Designing a minibinder against an ABC transporter ATP-binding protein

The target is an ABC transporter ATP-binding protein from Eubacteriales, or possibly one domain of it.

Target sequence: MNCKPIVMERYYTIHTSFVVDFQFTNNITILIGNSGTGKTASYSFLLESRTEDDRIVCLNHTDIKSDIKSIIESLEGKLIVIDNADILLDHSTRRYITFDSRNQYLIIGRDVRDFLTTEENLFELVAVTRDERTTFYLKRFFGKEG

Starting binder sequence: QNYYPLYFDRFEGNLIVVRPVAQGDKSIAHAKMFVDDKKYEVKVEKKKSNLTEKEAEKLANEAIEKLKKKVQ

Folding the sequences together gives this model.
Amino acid sequence: MNCKPIVMERYYTIHTSFVVDFQFTNNITILIGNSGTGKTASYSFLLESRTEDDRIVCLNHTDIKSDIKSIIESLEGKLIVIDNADILLDHSTRRYITFDSRNQYLIIGRDVRDFLTTEENLFELVAVTRDERTTFYLKRFFGKEG
Amino acid sequence: QNYYPLYFDRFEGNLIVVRPVAQGDKSIAHAKMFVDDKKYEVKVEKKKSNLTEKEAEKLANEAIEKLKKKVQ
Repeated sequence: MNCKPIVMERYYTIHTSFVVDFQFTNNITILIGNSGTGKTASYSFLLESRTEDDRIVCLNHTDIKSDIKSIIESLEGKLIVIDNADILLDHSTRRYITFDSRNQYLIIGRDVRDFLTTEENLFELVAVTRDERTTFYLKRFFGKEG
Repeated sequence: QNYYPLYFDRFEGNLIVVRPVAQGDKSIAHAKMFVDDKKYEVKVEKKKSNLTEKEAEKLANEAIEKLKKKVQ
């Protein structure tokens, strides 16, 4: 229902020959696909960005022993970036995220079947290299007409 | 809107996602998966635009099976 991103509409960063340029169209962005290089790089750049933007919160497999749901429940007005979501998030936490209107989410995982089932939240990571610069950006997983 | 639920399966450790959609007088199930960095996809059609949930699931399963054959 509420599809508009509430924290940021664009995340842009550049590091030497790599660019991350994410255009968020939805409050929940689920990134699907096996491309580990681009996803890992994107997560790393977001993690670094926390030093300059306190709206960004990052969780990954190193947080698996923490109470993830309680952490997320304590947050408001954050872009919550979750790597390894298939390992890190249980069913209860995925349901909370699905209905959470206080935060924006970027969910990275290999198995995201328990999240919102509409196609508008599903994206893949695309890498385009031009003039020795690689740009990572979001592409809707299903195109306009598939 | 011509919306059906998404369907999912797994093949040799890789996630398959299927989108059934009504388009004109037909329905199309579009299945996609990645194997490593290579994307595989197929489309399957049925000449009926208003599928029941069971019919949409059946069409999605047909697309899944076709995709599995393409990957093999």

All structures and binding changes here come from computed predictions of each variant's interface, and none is measured.

Round 1. Do the binder mutations p.Tyr3Glu, p.Lys32Arg and p.Val35Ala weaken the interaction with the target? Result: Yes, the predicted interaction weakens. In the starting design, Tyr3 rests on target Thr118, Lys32 lies against target Phe141 and Phe142 and hydrogen-bonds to the Phe141 backbone, and Val35 grazes target Asn34. The variant cannot be placed reliably on the target, so its contacts are unknown and no single mutation can be blamed. The starting design remains the parent, on which the next mutations are made.

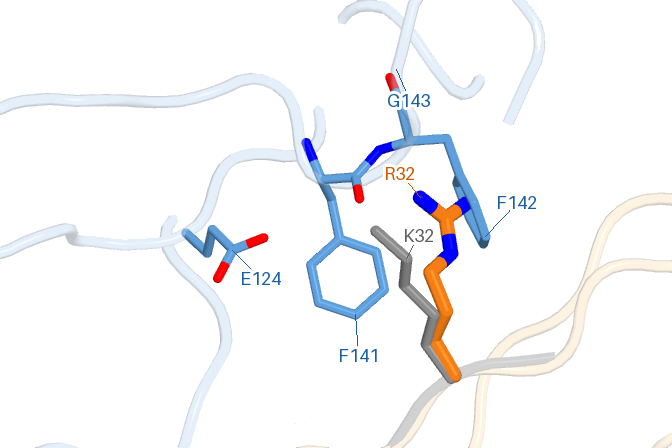
Binder p.Lys32Arg, overlaid on the parent's pose near target Glu124, Phe141 and Phe142, with the old side chain gray, the new one orange and target residues blue. In every panel, a dashed line is a polar contact in that particular model; a bond that most other predictions lack is treated as absent in the text.

Round 2. Is binding preserved, improved or reduced following p.Val17Ile, p.Arg19Leu and p.Asp37Gly? Result: Greatly improved, in the prediction. Binder Arg19 forms a salt bridge with target Glu119, whereas Leu19 nestles against target Thr117, Thr118, Glu119 and Leu122. Binder residue 17 trades target Phe142 for Ile32 while keeping Phe141, and Gly37 has no lasting contact. The binder also shifts, bringing its Tyr3 onto target Phe99 and Leu116 and its Tyr4 into a backbone hydrogen bond with target Thr117. Leucine may suit this partly nonpolar patch better than arginine, although this round cannot divide the credit. All three mutations carry forward.

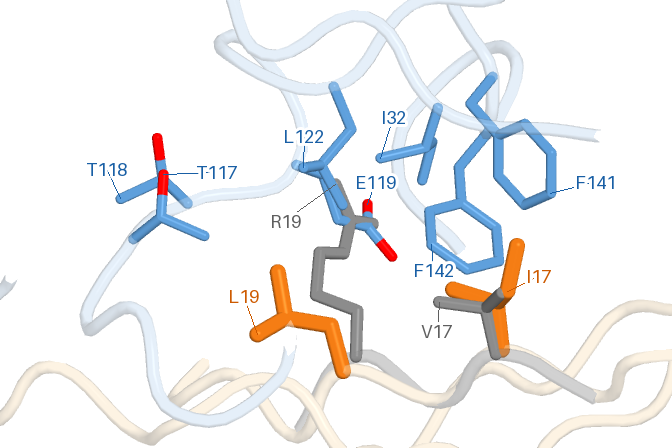
Binder p.Arg19Leu and p.Val17Ile, with the old binder overlaid on the new pose, near target Ile32, Thr117, Glu119, Leu122 and Phe141.

Round 3. Do p.Ile17Val, p.Lys39Glu and p.Lys47Asp hurt or help binding? Result: They help predicted binding. Binder Val17 touches target Ile32 and Phe141 just as isoleucine does, Asp47 makes no stable contact, and Glu39 sits near target Glu124, where like charges should repel. Binder Tyr3 adds a contact with target Thr117, but the mutated residues' own contacts do not explain the gain. This variant becomes the parent.

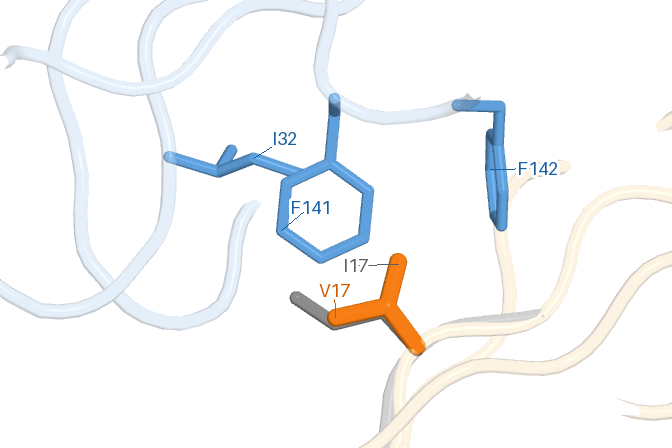
Binder p.Ile17Val beside target Ile32, Phe141 and Phe142.

Round 4. True or false: p.Gln1Asn, p.Phe8Tyr and p.Val17Ile would cost the binder some of its binding? Result: True, much predicted binding is lost. Binder Tyr8 keeps phenylalanine's contacts with target Asp111, Val112 and Arg113 and adds a hydrogen bond to the Val112 backbone. Binder Ile17 adds target Phe142, and residue 1 stays marginal. The contacts do not account for the loss, though taking a hydroxyl out of water may cost more than its new bond repays. The parent stays.

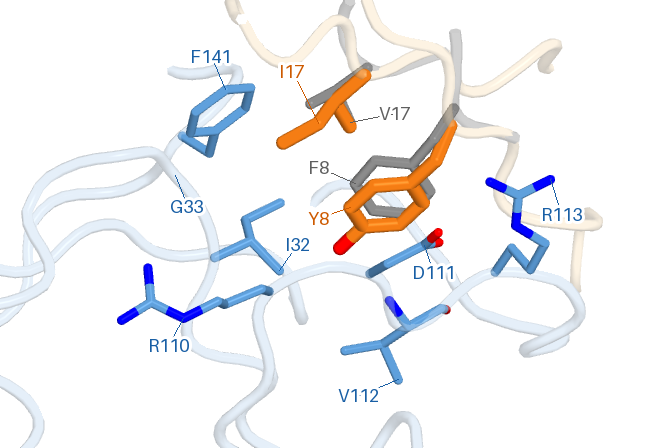
Binder p.Phe8Tyr and p.Val17Ile with target Ile32, Asp111, Val112, Arg113 and Phe141.

Round 5. How would binding shift if the binder took on p.Leu6Met, p.Leu19Val and p.Glu41Asn? Result: It is predicted to weaken sharply. Binder Leu6 makes backbone hydrogen bonds with target Asp114 and Phe115; Met6 reaches target Ile30, Val112 and Thr117 but lacks those bonds. The shorter binder Val19 gains target Phe142 while losing Thr117, Thr118 and Leu122, and Asn41 gives up a faint touch on target Phe142. Lost backbone pairing and thinner packing are both plausible causes, and the parent is kept.

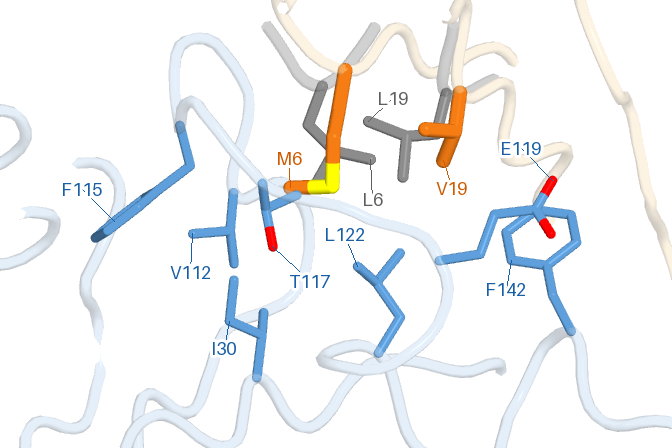
Binder p.Leu6Met and p.Leu19Val among target Ile30, Val112, Phe115, Glu119, Leu122 and Phe142.

Round 6. Are p.Gln1Asn, p.Pro5Met and p.Val17Ile likely to harm binding? Result: Yes, they are predicted to be harmful. Binder Asn1 settles on target Met1, Met5 adds target Phe115 to proline's contacts with Asp114 and Leu116, and Ile17 keeps valine's partners. Elsewhere, binder Leu19 loses target Thr117 and Thr118. Proline's rigidity may help position the first strand, but its effect is not isolated. None of these mutations is kept.

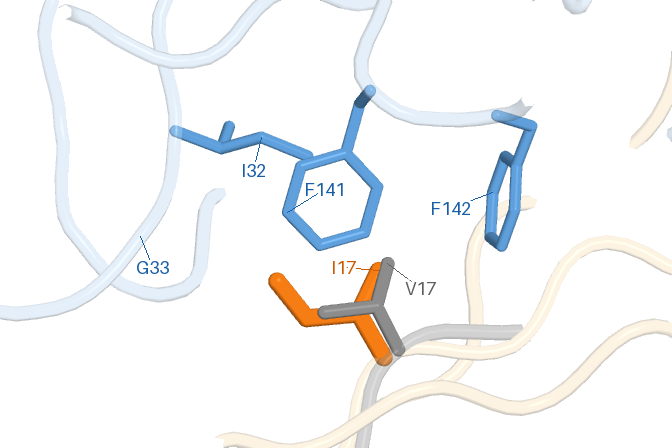
Binder p.Val17Ile near target Ile32, Gly33, Phe141 and Phe142.

Round 7. Do p.Leu6His, p.Leu19Tyr and p.His30Trp weaken the interaction? Result: Yes, the modelled interaction weakens greatly. In the parent, both leucines touch target Leu122, while His30 hydrogen-bonds to target Glu119 and leans on target Phe142. No dependable arrangement emerges for the variant. Its bulkier or more polar rings may not fit these sites, and the parent stands.

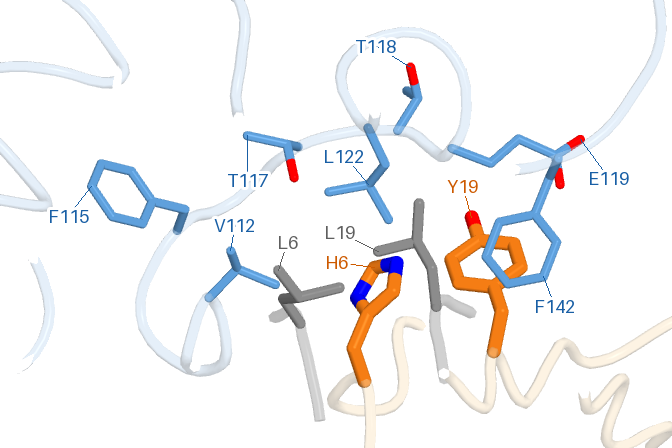
Binder p.Leu6His and p.Leu19Tyr with target Phe115, Thr117, Glu119, Leu122 and Phe142.

Round 8. Is binding preserved, improved or reduced after p.Tyr3Ala, p.Tyr4Leu and p.Pro5Ala? Result: Predicted binding is greatly reduced. Binder Tyr3 spans target Met1, Phe99, Leu116, Thr117 and Thr118, whereas alanine reaches only Leu116 and Thr117. Binder Ala5 loses target Leu116, and Leu4 retains the backbone bond to target Thr117. The loss suggests that this stretch needs side-chain coverage as well as backbone pairing. The parent is unchanged.

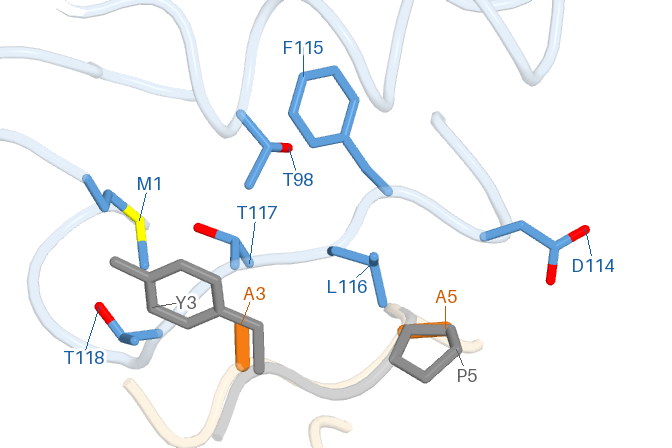
Binder p.Tyr3Ala and p.Pro5Ala against target Met1, Asp114, Leu116, Thr117 and Thr118.

Round 9. Do p.Leu6Tyr, p.Phe8Met and p.Leu19Ile help or hurt? Result: They hurt computed binding. Binder Tyr6 touches a wider patch, including target Ile30 and Ile32, and hydrogen-bonds to the target Val112 backbone, but loses the backbone pairing with target Asp114 and Phe115. Binder Met8 holds only target Asp111, Ile19 adds target Phe142, and Lys32 loses its salt bridge to target Glu124. The extra packing apparently fails to offset these losses, so the parent stays.

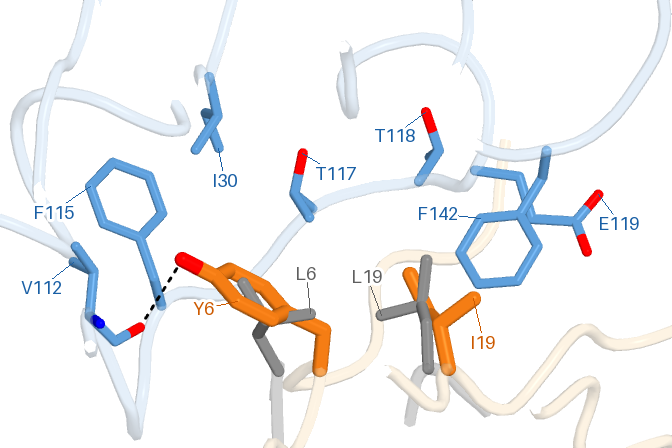
Binder p.Leu6Tyr and p.Leu19Ile near target Ile30, Val112, Phe115, Thr117, Glu119 and Phe142.

Round 10. True or false: p.Tyr4Asp would cost the binder some binding? Result: True, binding is predicted to fall. The backbone bond from this first-strand position to target Thr117 survives. Yet binder Leu19 loses target Thr117 and Leu122, and binder Val21 loses target Glu119, while binder Leu15 and Phe34 gain target Gly33 and Glu124, respectively. Aspartate, a poor strand former, may act indirectly by changing how the sheet sits. The parent keeps Tyr4.

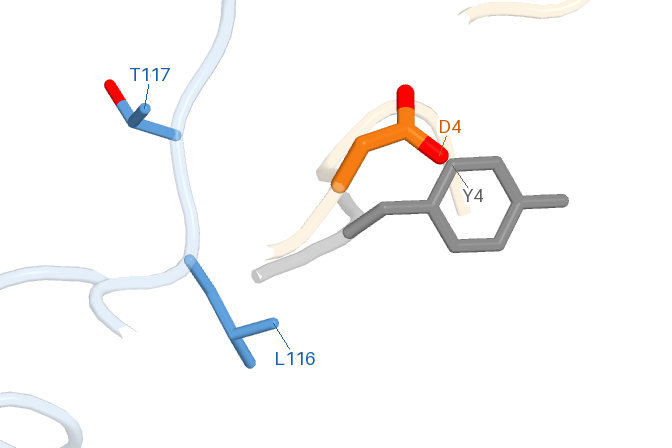
Binder p.Tyr4Asp beside target Leu116 and Thr117.

Round 11. How would binding shift with p.Val17Ile, p.Leu19Ala and p.Glu41Leu? Result: It would be expected to weaken. All three new side chains lie against target Phe142, but binder Ala19 no longer reaches target Thr117, Thr118 or Leu122. As in round 5, a small residue here probably leaves that patch poorly covered, although the other mutations may contribute. The parent is retained.

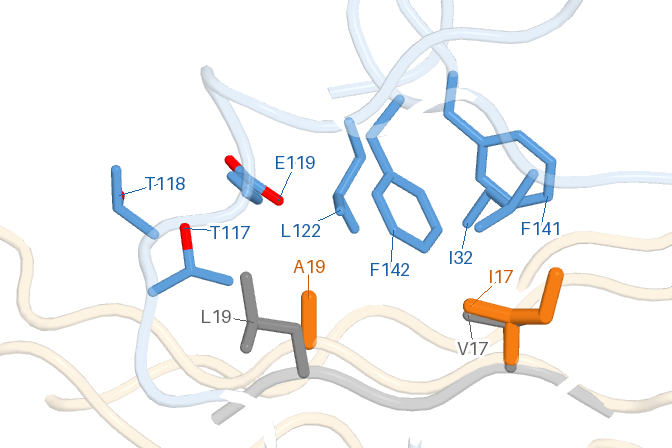
Binder p.Leu19Ala and p.Val17Ile with target Ile32, Thr117, Glu119, Leu122 and Phe142.

Round 12. Is p.Leu6Trp likely to be harmful to binding? Result: Yes, the predicted harm is large. Binder Leu6 pairs its backbone with target Asp114 and Phe115 while its side chain meets target Leu122. With tryptophan as the only change, the binder's placement becomes uncertain. The large ring may prevent the backbones from pairing, in keeping with the loss of those bonds in the methionine and tyrosine variants. The parent keeps Leu6.

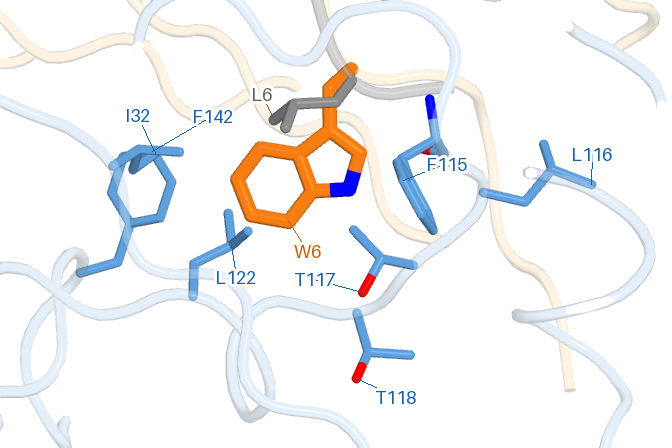
Binder p.Leu6Trp, overlaid on the parent's pose, near target Ile32, Phe115, Thr117 and Leu122.

Round 13. Does p.Glu41Arg weaken the interaction? Result: No, the predicted interaction tightens. On the binder's fourth strand, Glu41 only brushes target Phe142. Arginine lies along target Phe142 and Glu145, hydrogen-bonds to the backbone of target Phe142 and Gly143, and forms a salt bridge with Glu145. Its reach and positive charge seem well matched to the backbone oxygens and acidic side chain of the target's tail. Binder Phe34 loses target Phe141, but the variant still becomes the parent.

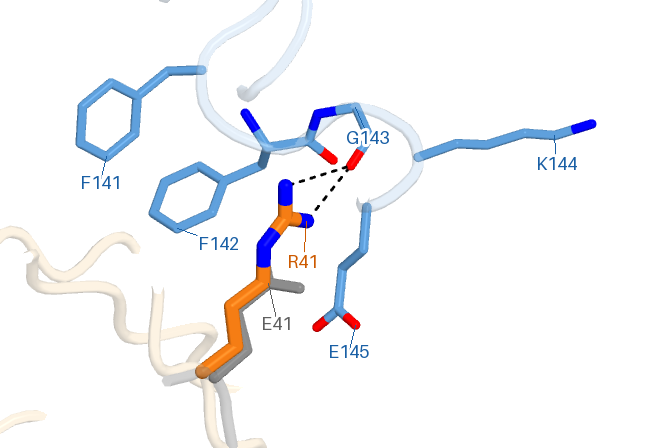
Binder p.Glu41Arg alongside target Phe142, Gly143 and Glu145.

Round 14. Is binding preserved, improved or reduced following p.Gly37Asp, p.Arg41Glu and p.Asp47Lys? Result: Reduced, according to the prediction. Binder loop positions 37 and 47 have no persistent target contact before or after. Glutamate at binder position 41 forfeits the backbone hydrogen bonds and the salt bridge to target Glu145, which is the likeliest cause, since round 13 tests the opposite change alone. The parent stays.

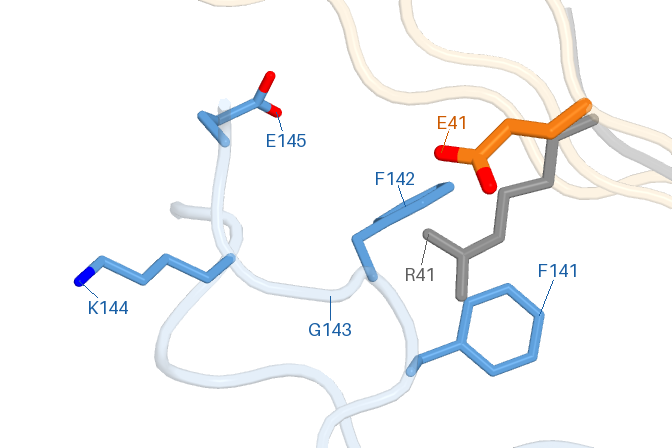
Binder p.Arg41Glu alongside target Phe142, Gly143 and Glu145.

Round 15. Do p.Leu19Lys, p.Ala31Leu and p.Lys32Leu hurt or help binding? Result: They hurt modelled binding severely. The parent's Lys32 forms a salt bridge with target Glu124 and a hydrogen bond to the target Phe141 backbone, neither of which a leucine side chain can make. Binder Lys19 brings charge to a site that leucine fills, and Leu31 enlarges a residue that only skims target Phe142. The variant has no trustworthy bound structure, so any of these could matter. The parent is kept.

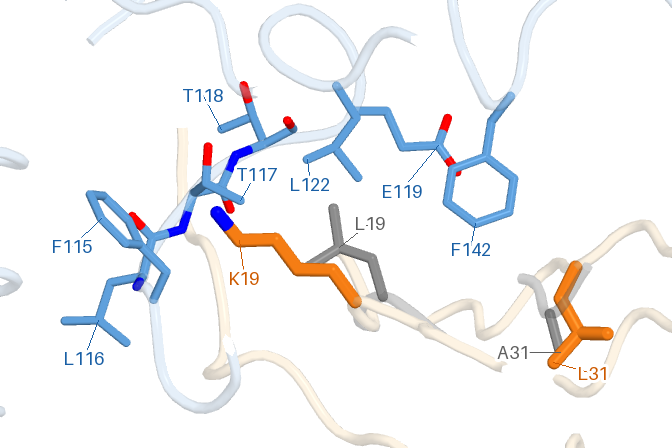
Binder p.Leu19Lys and p.Ala31Leu, overlaid on the parent's pose, near target Thr117, Glu119, Leu122 and Phe142.

Round 16. True or false: p.Tyr4Pro, p.Phe8Tyr and p.Thr52Ser would cost some binding? Result: True, and the predicted loss is large. Binder Pro4 keeps the backbone bond to target Thr117, and residue 52 has no regular contact either way. Binder Tyr8 lacks the contact with target Ile32 that Phe8 has in this parent, and binder Val21 loses target Glu119. Both Tyr8 variants fare badly, which casts suspicion on the hydroxyl, though proline could also strain the strand. The parent is unchanged.

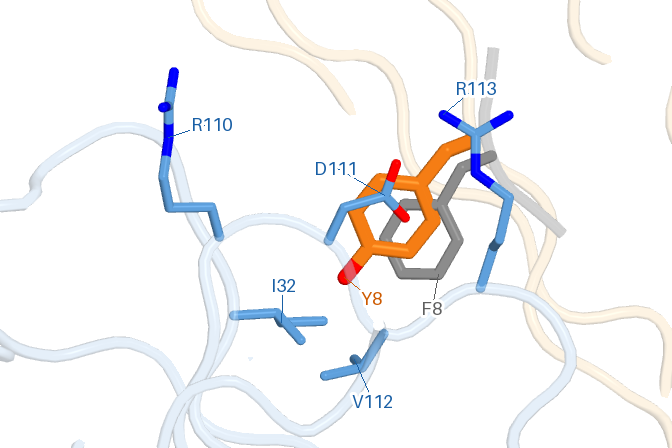
Binder p.Phe8Tyr with target Ile32, Asp111, Val112 and Arg113.

Round 17. How would binding shift if the binder took on p.Leu19Arg? Result: It is predicted to weaken greatly. Binder Leu19 covers target Thr117, Thr118, Glu119 and Leu122, and with arginine the binder finds no convincing placement. Although arginine pairs with target Glu119 in the starting design, the shifted pose appears to need compact nonpolar packing here. This lone reversal suggests that leucine contributes substantially to the gain in round 2. The parent keeps Leu19.

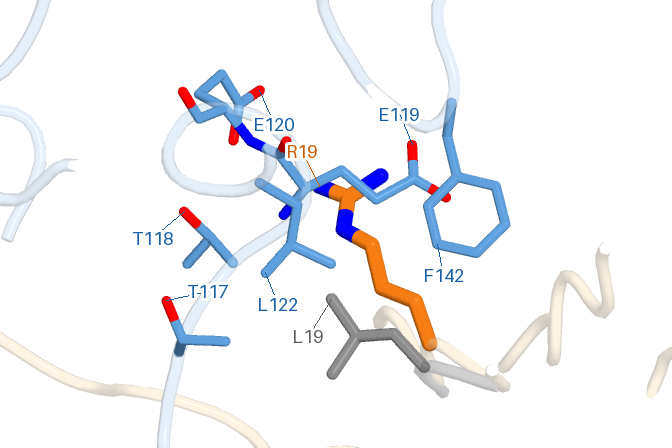
Binder p.Leu19Arg, overlaid on the parent's pose, near target Thr117, Thr118, Glu119 and Leu122.

The best design overall comes from round 13 and is predicted to bind far better than the start. It carries p.Arg19Leu, p.Asp37Gly, p.Lys39Glu, p.Glu41Arg and p.Lys47Asp.

Final binder sequence: QNYYPLYFDRFEGNLIVVLPVAQGDKSIAHAKMFVDGKEYRVKVEKDKSNLTEKEAEKLANEAIEKLKKKVQ

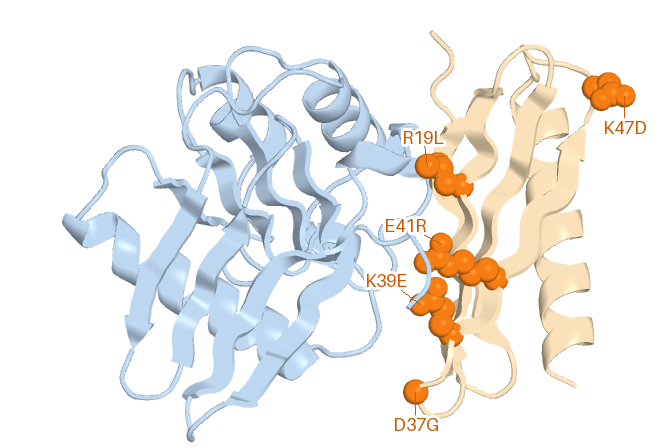
The whole final complex, with the target pale blue, the binder pale orange and side chains that differ from the start as orange spheres.

Against this target, the predictions favor a binder whose first strand pairs backbone to backbone with target Asp114, Phe115 and Thr117 through binder positions 4 and 6. Tyrosine is preferred to aspartate at position 4, and leucine to tryptophan at position 6. Combined mutations also point, less firmly, to a broad aromatic at binder position 3 over target Met1 and Phe99, proline at position 5, and phenylalanine at position 8 against target Ile32 and Asp111 to Arg113.

Across the rest of the sheet, they favor leucine at binder position 19, covering target Thr117 to Glu119 and Leu122, and arginine at position 41, reaching target Glu145 and the nearby backbone. Single mutations support both choices. Binder Val17, His30 and Lys32 surround target Phe141 and Phe142, with the histidine bonding to target Glu119 and the lysine to target Glu124.

The predictions disfavor variants with charged, small or aromatic residues at binder position 19, rings at position 6, tyrosine at position 8, or trimmed side chains at positions 3 and 5. Added contacts do not rescue the variants that lose the backbone pairing or the packing around binder Leu19.